Substitutions in a nanobody against an SH3b domain-containing protein

The target is an SH3b domain-containing protein from Lentzea aerocolonigenes.

Target sequence: MMNTLRKMANFAVVTAISATAVVASGGTANASVWQCDGGWCTTVLNRTPVHQYADGDGGAIYYYLDAGSVAELTCHGITVYLGRASGNAHGWISGRDLATGHDPNPNIPPCT

Starting nanobody, numbered sequentially along the chain: EVQLVESGGGLVQAGGSLRLSCVASGIIIGDHVLAWYRQPPGNERDWVATIVGDNVVYADSVKGRFTVSRDNAKNTLYLQMNSLEPEDTATYYCWDYKNNIWGQGTLVTVSS

Co-folded model of the target and the binder:
């Protein structure tokens, strides 16, 4: 379980940013998720670590996201997302600290 | 060129209300992800709220007291601040996510 998801967290940077489209969808009034540069973006609600692993204690902390910053999300786990701050390494972020509404957010594809 | 200009700051007694404006040029305000931040004297800039489409997400410290709205005809973002406290004393900034552009700020001082 943990070994399969680790491979995704260790891989590299997403490409260039293009036009942003705002999509206010999902099943909740509190979600703030929008399409950005071929993926999905949300607002960070609370300062939160970006972790090495999707489950357990998360392993190493790569860096922190500050409240109000934008997280770029690639895919969802159960209550966590593979994502990053723009230009930084991907890692796992708790949905409780993101404006995703209910987790997993229906607009964001599952990690495969 | 994108510009954001805040106004409406001033001196207000605790418990009072104040409405800030952020007038945008070079963008259509309804198509952008925008935020309010504030910087208390001698402290770091703190996130206040972010608007995405018709949805607004607030920091816990201002929930229930502050309301974000916009007027598309005037290309203006508003921050309505009610039940002001001395801890709300700060320079308030609006921010455009896409262009990473800040306004010059407007000072709000809340006296006890």
């Amino acid at each position: 379980m943990m070994n399969t998801l680790r491979k995704m967290a260790n891989f590299a940077v997403v490409t260039a940013i293009s036009a942003t489209a705002v999509v206010a969808s999902g099943g909740t009034a509190n979600a703030s998720v929008w399409q950005c540069d071929g993926g999905w973006c949300t607002t960070v609600l609370n300062r939160t670590p970006v972790h090495q692993y999707a489950d357990g204690d998360g392993g190493a902390i790569y860096y922190y996201l500050d409240a109000g910053s934008v997280a770029e999300l690639t895919c969802h786990g159960i209550t966590v997302y593979l994502g990053r701050a723009s230009g930084n390494a991907h890692g796992w972020i708790s949905g409780r600290d993101l404006a995703t509404g209910h987790d997993p957010n229906p607009n964001i594809p599952p990690c495969t | 060129e994108v510009q954001l200009v805040e106004s409406g700051g001033g001196l207000v007694q605790a418990g009072g209300s104040l409405r800030l404006s952020c007038v945008a040029s070079g963008i259509i305000i309804g198509d952008h992800v925008l935020a309010w931040y504030r910087q208390p004297p001698g402290n770091e800039r703190d996130w206040v709220a972010t608007i995405v489409g018709d949805n607004v997400v607030y920091a816990d410290s201002v929930k229930g007291r502050f309301t974000v709205s916009r007027d598309n005809a005037k290309n203006t973002l508003y921050l309505q601040m009610n039940s002001l406290e001395p801890e709300d004393t700060a320079t308030y900034y609006c921010w455009d996510y896409k262009n990473n552009i800040w306004g010059q700020g407007t000072l709000v001082t809340v006296s006890s």

All structures and binding effects here are computed rather than measured, and may be mistaken.

Problem: The binder's Y97, in CDR3, rests against the target's W34 and V70. Does Y to L at position 97 leave predicted affinity intact?

Solution: No, predicted affinity drops sharply, and the starting design remains the baseline. The mutant has no reliable pose. Leucine keeps the hydrophobic character, so tyrosine probably supplies something more, such as its ring or its hydroxyl.

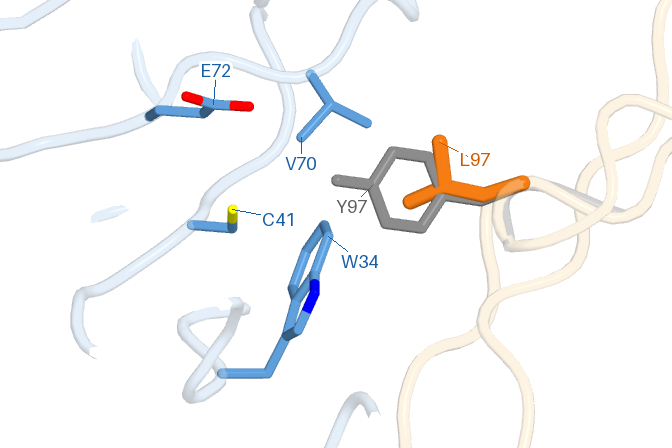
Y to L at position 97, overlaid on the baseline pose, with the old side chain gray, the new one orange, and target W34, C41, V70 and E72 blue. Each close-up shows one of several predicted models, with close polar atoms joined by dashes; some don't hold up in repeat predictions, and the text doesn't count them.

Problem: In CDR2, the binder's V52 also leans on target W34. Is predicted binding improved by V to W at position 52?

Solution: It appears not; it worsens greatly. No convincing complex emerges. Two tryptophans can stack, but the large indole may not fit where valine sits.

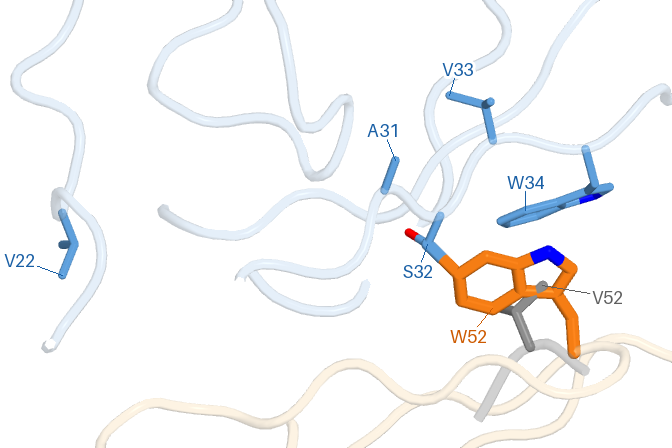
V to W at position 52, near target A31, S32 and W34.

Problem: The binder's V33, in CDR1, is another neighbor of target W34. With V to D at position 33, which word fits the predicted binding: stronger or weaker?

Solution: Weaker, by a wide margin. The binder's placement becomes uncertain. Aspartate probably pays heavily for shedding water beside a nonpolar ring.

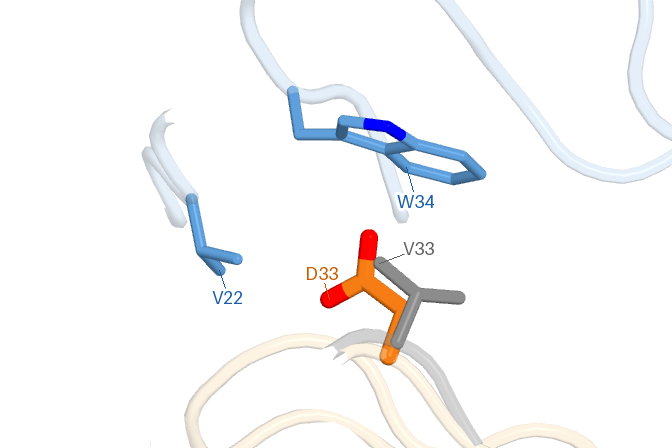
V to D at position 33, overlaid on the baseline pose beside target V22 and W34.

Problem: Return to the binder's Y97, against target W34 and V70. Will Y to R at position 97 let the modelled binder engage more strongly?

Solution: No, far less strongly, with no dependable pose. Arginine can lie against aromatic rings, but its flexible, charged side chain seems a poor replacement on this hydrophobic patch.

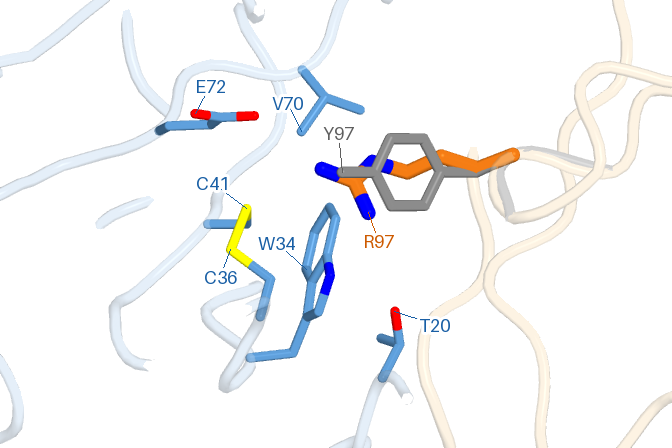
Y to R at position 97, overlaid on the baseline pose near target W34, V70 and E72.

Problem: The binder's V33 meets target W34 with a small aliphatic group. Does V to Y at position 33 preserve predicted affinity?

Solution: No, it falls steeply. The mutant finds no clear seat on the target, perhaps because a phenol ring needs more room than the site offers.

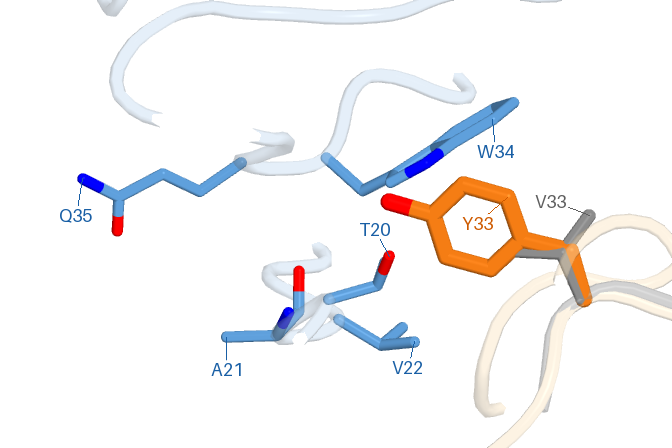
V to Y at position 33, overlaid on the baseline pose near target T20, V22 and W34.

Problem: The ring of the binder's Y97 lies against target W34 and V70. Is the binder improved by Y to F at position 97, which removes only the hydroxyl?

Solution: It appears not; predicted binding is much worse, and the pose is unresolved. A ring alone seems insufficient. The hydroxyl may matter, although the baseline shows no hydrogen bond from it to the target that would explain why.

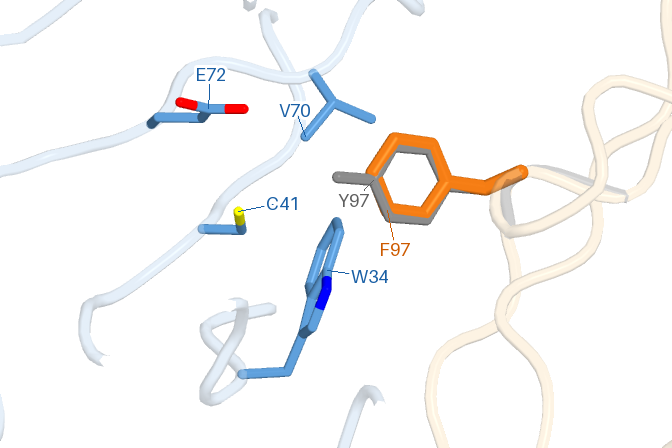
Y to F at position 97, overlaid on the baseline pose near target W34, V70 and E72.

Problem: Consider again the binder's V33, touching target W34. After V to S at position 33, is binding expected to be stronger or weaker?

Solution: Much weaker. No trustworthy arrangement of the two proteins results. Serine is small and polar, so it probably gives up the nonpolar surface that covers the tryptophan.

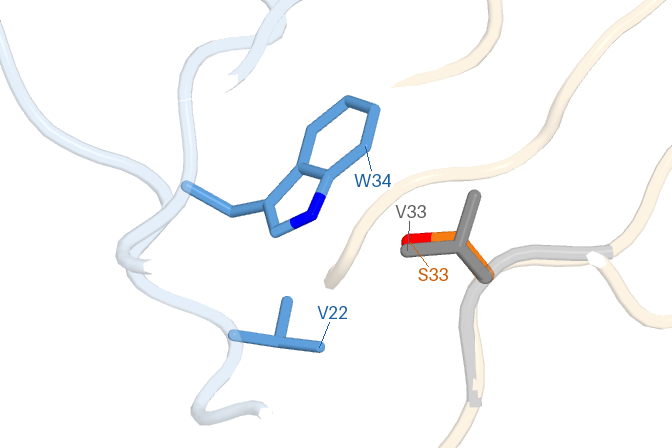
V to S at position 33, overlaid on the baseline pose beside target V22 and W34.

Problem: The binder's V52 sits against target W34. Will V to I at position 52, adding one carbon, strengthen the predicted interaction?

Solution: No, it weakens greatly, leaving no credible pose. Isoleucine shares valine's chemistry and branching, which suggests that space here is very tight.

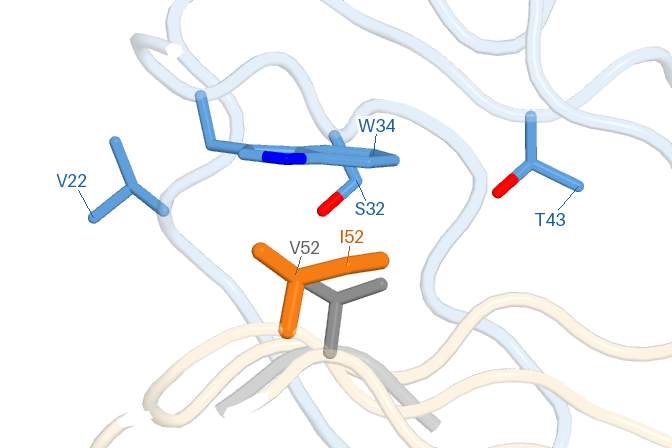
V to I at position 52, near target S32, W34 and T43.

Problem: The binder's V33 brings two methyl groups to its contact with target W34. Does V to T at position 33 leave computed affinity intact?

Solution: No, it drops a long way, and the docking becomes unreliable. Threonine has nearly valine's shape, with a hydroxyl replacing one methyl, so polarity is the likely cost.

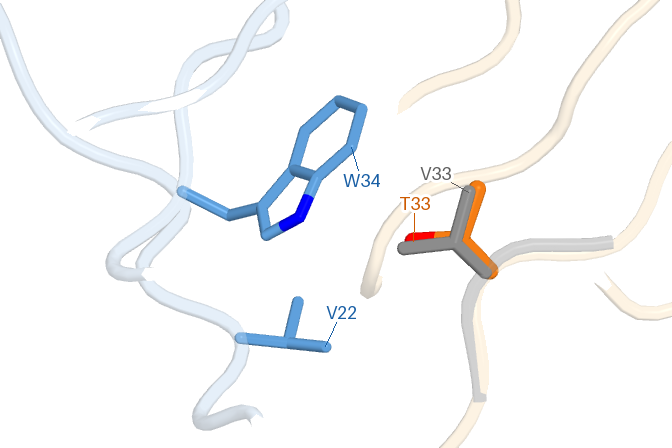
V to T at position 33, overlaid on the baseline pose beside target V22 and W34.

Problem: The binder's V52, beside target W34, branches close to the backbone. Is the binder improved by V to L at position 52?

Solution: It appears not; predicted binding deteriorates badly, with no settled pose. Leucine moves the branch outward, but like isoleucine it is probably too large.

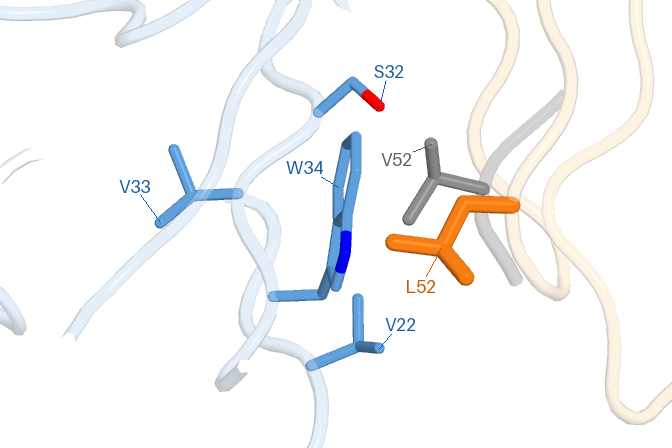
V to L at position 52, near target V22, S32 and W34.

Problem: The binder's V33 makes a short-range contact with target W34. Pick the word for predicted binding after V to E at position 33: stronger or weaker?

Solution: Far weaker. The complex is poorly defined. Glutamate reaches farther than aspartate, but presumably still brings a charge into nonpolar surroundings.

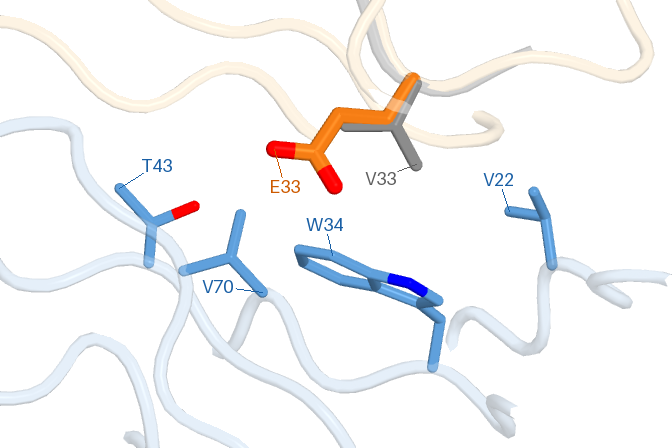
V to E at position 33, overlaid on the baseline pose near target W34, T43 and V70.

Problem: The binder's N55, in CDR2, only grazes target A29 and A31. Will N to D at position 55 let the modelled binder engage more strongly?

Solution: No, less strongly, though the loss is milder than the earlier ones. The binder shifts, and D55 brushes target A31 and S32. Neither offers an opposite charge, which may leave the carboxylate poorly compensated.

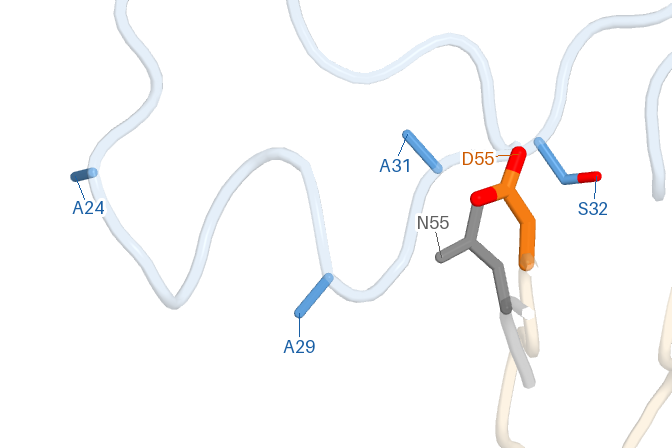
N to D at position 55, near target A29, A31 and S32.

Problem: The baseline still has binder V33 against target W34. Does predicted affinity survive V to N at position 33?

Solution: No, it falls sharply, and no firm pose is found. Even an uncharged amide seems unsuitable, consistent with a site that prefers hydrocarbon.

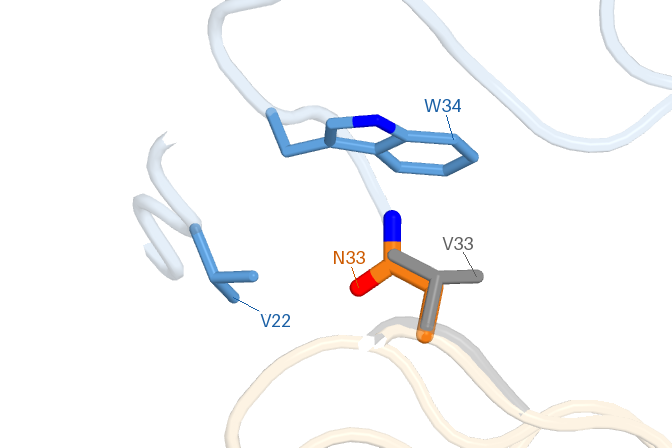
V to N at position 33, overlaid on the baseline pose beside target V22 and W34.

Problem: The contact between binder V33 and target W34 pairs an aliphatic group with an aromatic one. Is the binder improved by V to F at position 33?

Solution: It appears not; predicted binding is far worse, and the binder's position is doubtful. Phenylalanine is nonpolar yet fares like tyrosine, pointing to the ring's bulk or shape as the obstacle.

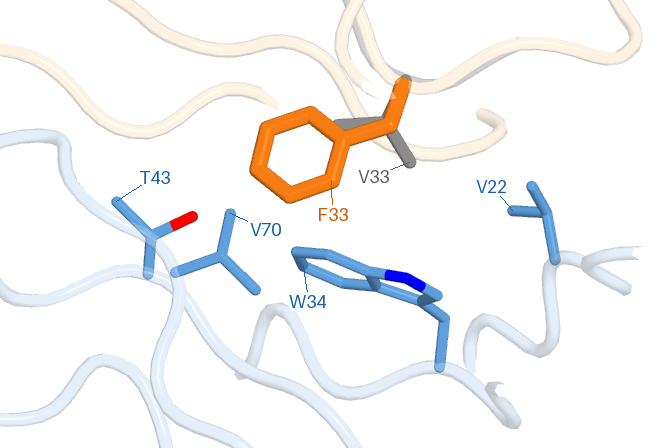
V to F at position 33, overlaid on the baseline pose near target W34, T43 and V70.

Problem: The binder's V52 is a compact partner for target W34. With V to M at position 52, is the computed binding stronger or weaker?

Solution: Much weaker, again without a reliable pose. Flexibility apparently cannot offset methionine's length. Every larger side chain tried here loses, which suggests a close fit around valine.

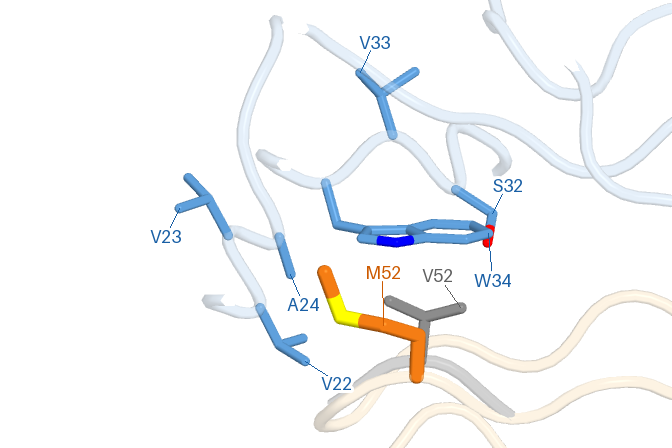
V to M at position 52, near target V22, S32 and W34.

Problem: The binder's V33 has W34 as its target partner. Will V to I at position 33 let the modelled binder engage more strongly?

Solution: Yes, more strongly, and this mutant becomes the baseline. I33 keeps the W34 contact and also reaches target V70. The pose shifts: binder Y37 moves its hydrogen bond from the backbone of target G68 to that of A67, while binder T50 now bonds to the G68 backbone and rests against target T43. Isoleucine probably fills spare room without the polarity or ring bulk of the other replacements, though the rearranged contacts may also contribute.

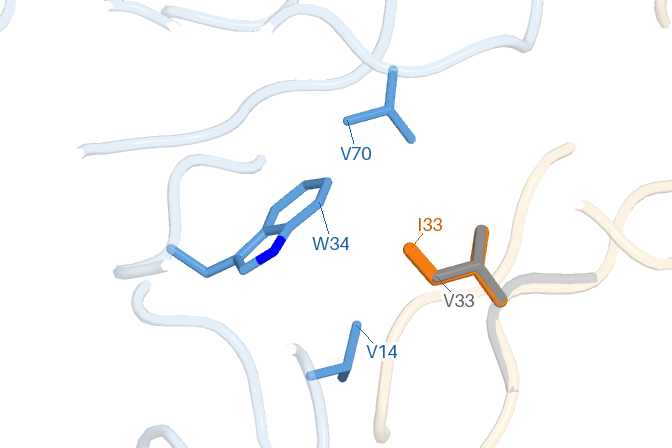
V to I at position 33 near target V14, W34 and V70, with the earlier binder overlaid on the mutant's pose.

Problem: In the baseline carrying I33, the binder's D31 in CDR1 lightly brushes target A12 and T15. Does D to W at position 31 leave predicted affinity intact?

Solution: No, it drops greatly, so D31 stays. W31 makes no lasting contact with the target, the pose moves, and binder N55 loses hydrogen bonds to target A31 and S32. The large ring seems to unsettle the fit while finding no partner of its own.

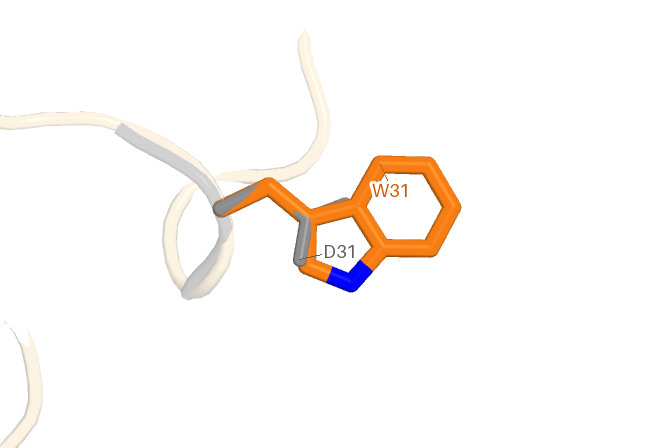
D to W at position 31, with the earlier binder overlaid on the mutant's pose and no target residue close enough to draw.

Problem: In the current baseline, binder N55 hydrogen bonds to target S32 and to the backbone of A31. Is the binder improved by N to V at position 55?

Solution: It appears so; predicted binding strengthens, and V55 joins I33 in the baseline. The pose adjusts, and V55 makes only glancing contact with target T20, A31 and S32. These contacts do not explain the gain, but the hydrogen bonds seem dispensable. Valine may be easier to remove from water than asparagine or the aspartate tried on the starting design.

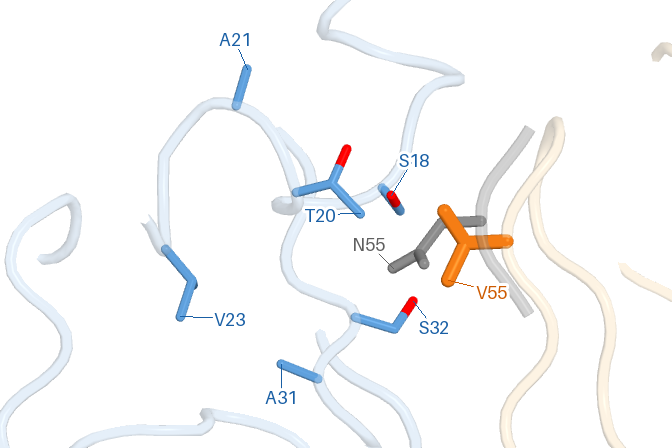
N to V at position 55, near target T20, A31 and S32.

Problem: The binder's Y58, in CDR2, hydrogen bonds through its backbone to target N30. After Y to I at position 58, is predicted binding stronger or weaker?

Solution: Far weaker, with no dependable pose, so Y58 stays. Isoleucine has the same backbone groups, so that bond alone does not explain the loss. Tyrosine may help hold this stretch of the binder in shape.

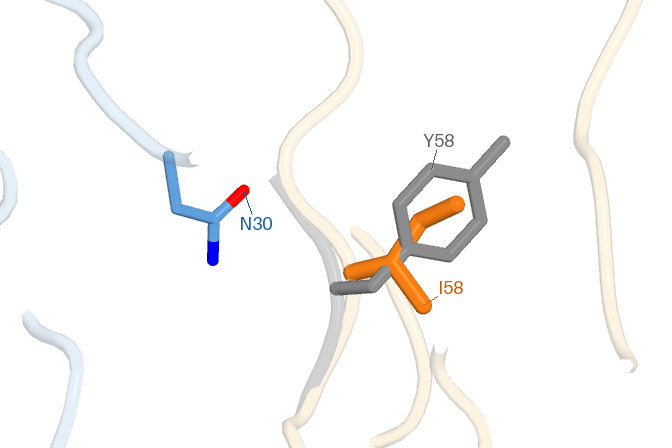
Y to I at position 58, overlaid on the baseline pose beside target N30.

The best design overall carries V to I at position 33 and N to V at position 55. It is predicted to bind far better than the starting nanobody, with moderate confidence in the modelled interface.

Final sequence: EVQLVESGGGLVQAGGSLRLSCVASGIIIGDHILAWYRQPPGNERDWVATIVGDVVVYADSVKGRFTVSRDNAKNTLYLQMNSLEPEDTATYYCWDYKNNIWGQGTLVTVSS

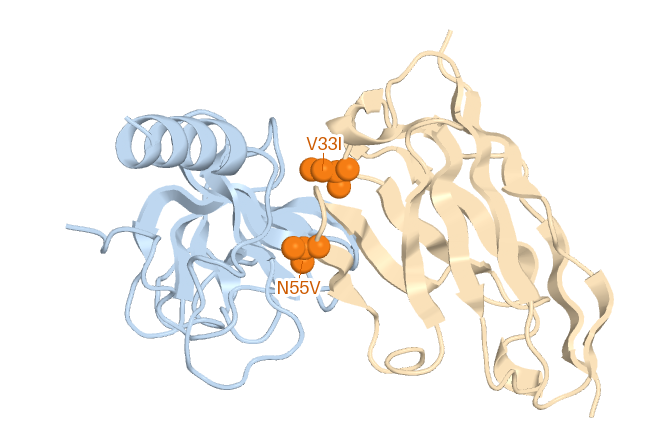
The final complex, with the target pale blue, the binder pale orange and the substituted side chains as orange spheres.

What does this target want from a binder? The predictions favor closely fitted, largely nonpolar cover for its W34 and V70. Binder position 33 touches both and does best with isoleucine, followed by valine. Position 52 favors valine against W34, and position 97 favors tyrosine, which in the final model rests on V70.

Around that patch, binder W47 lies against target L45, A67 and G68, binder W95 against S69, and binder V57 against N30, T43 and A99. Binder Y37 and T50 hydrogen bond to the target backbone at A67 and G68, respectively. None of these binder residues was varied, so their preferences are untested. At the edge, the predictions favor a small nonpolar valine at position 55, along with keeping D31 and Y58.

They disfavor polar, charged or aromatic side chains at position 33, larger ones at 52, and leucine, arginine or even phenylalanine at 97, as well as tryptophan at 31, aspartate at 55 and isoleucine at 58. Fit has to be judged site by site, since the same added carbon that improves predicted binding at position 33 greatly weakens it at position 52.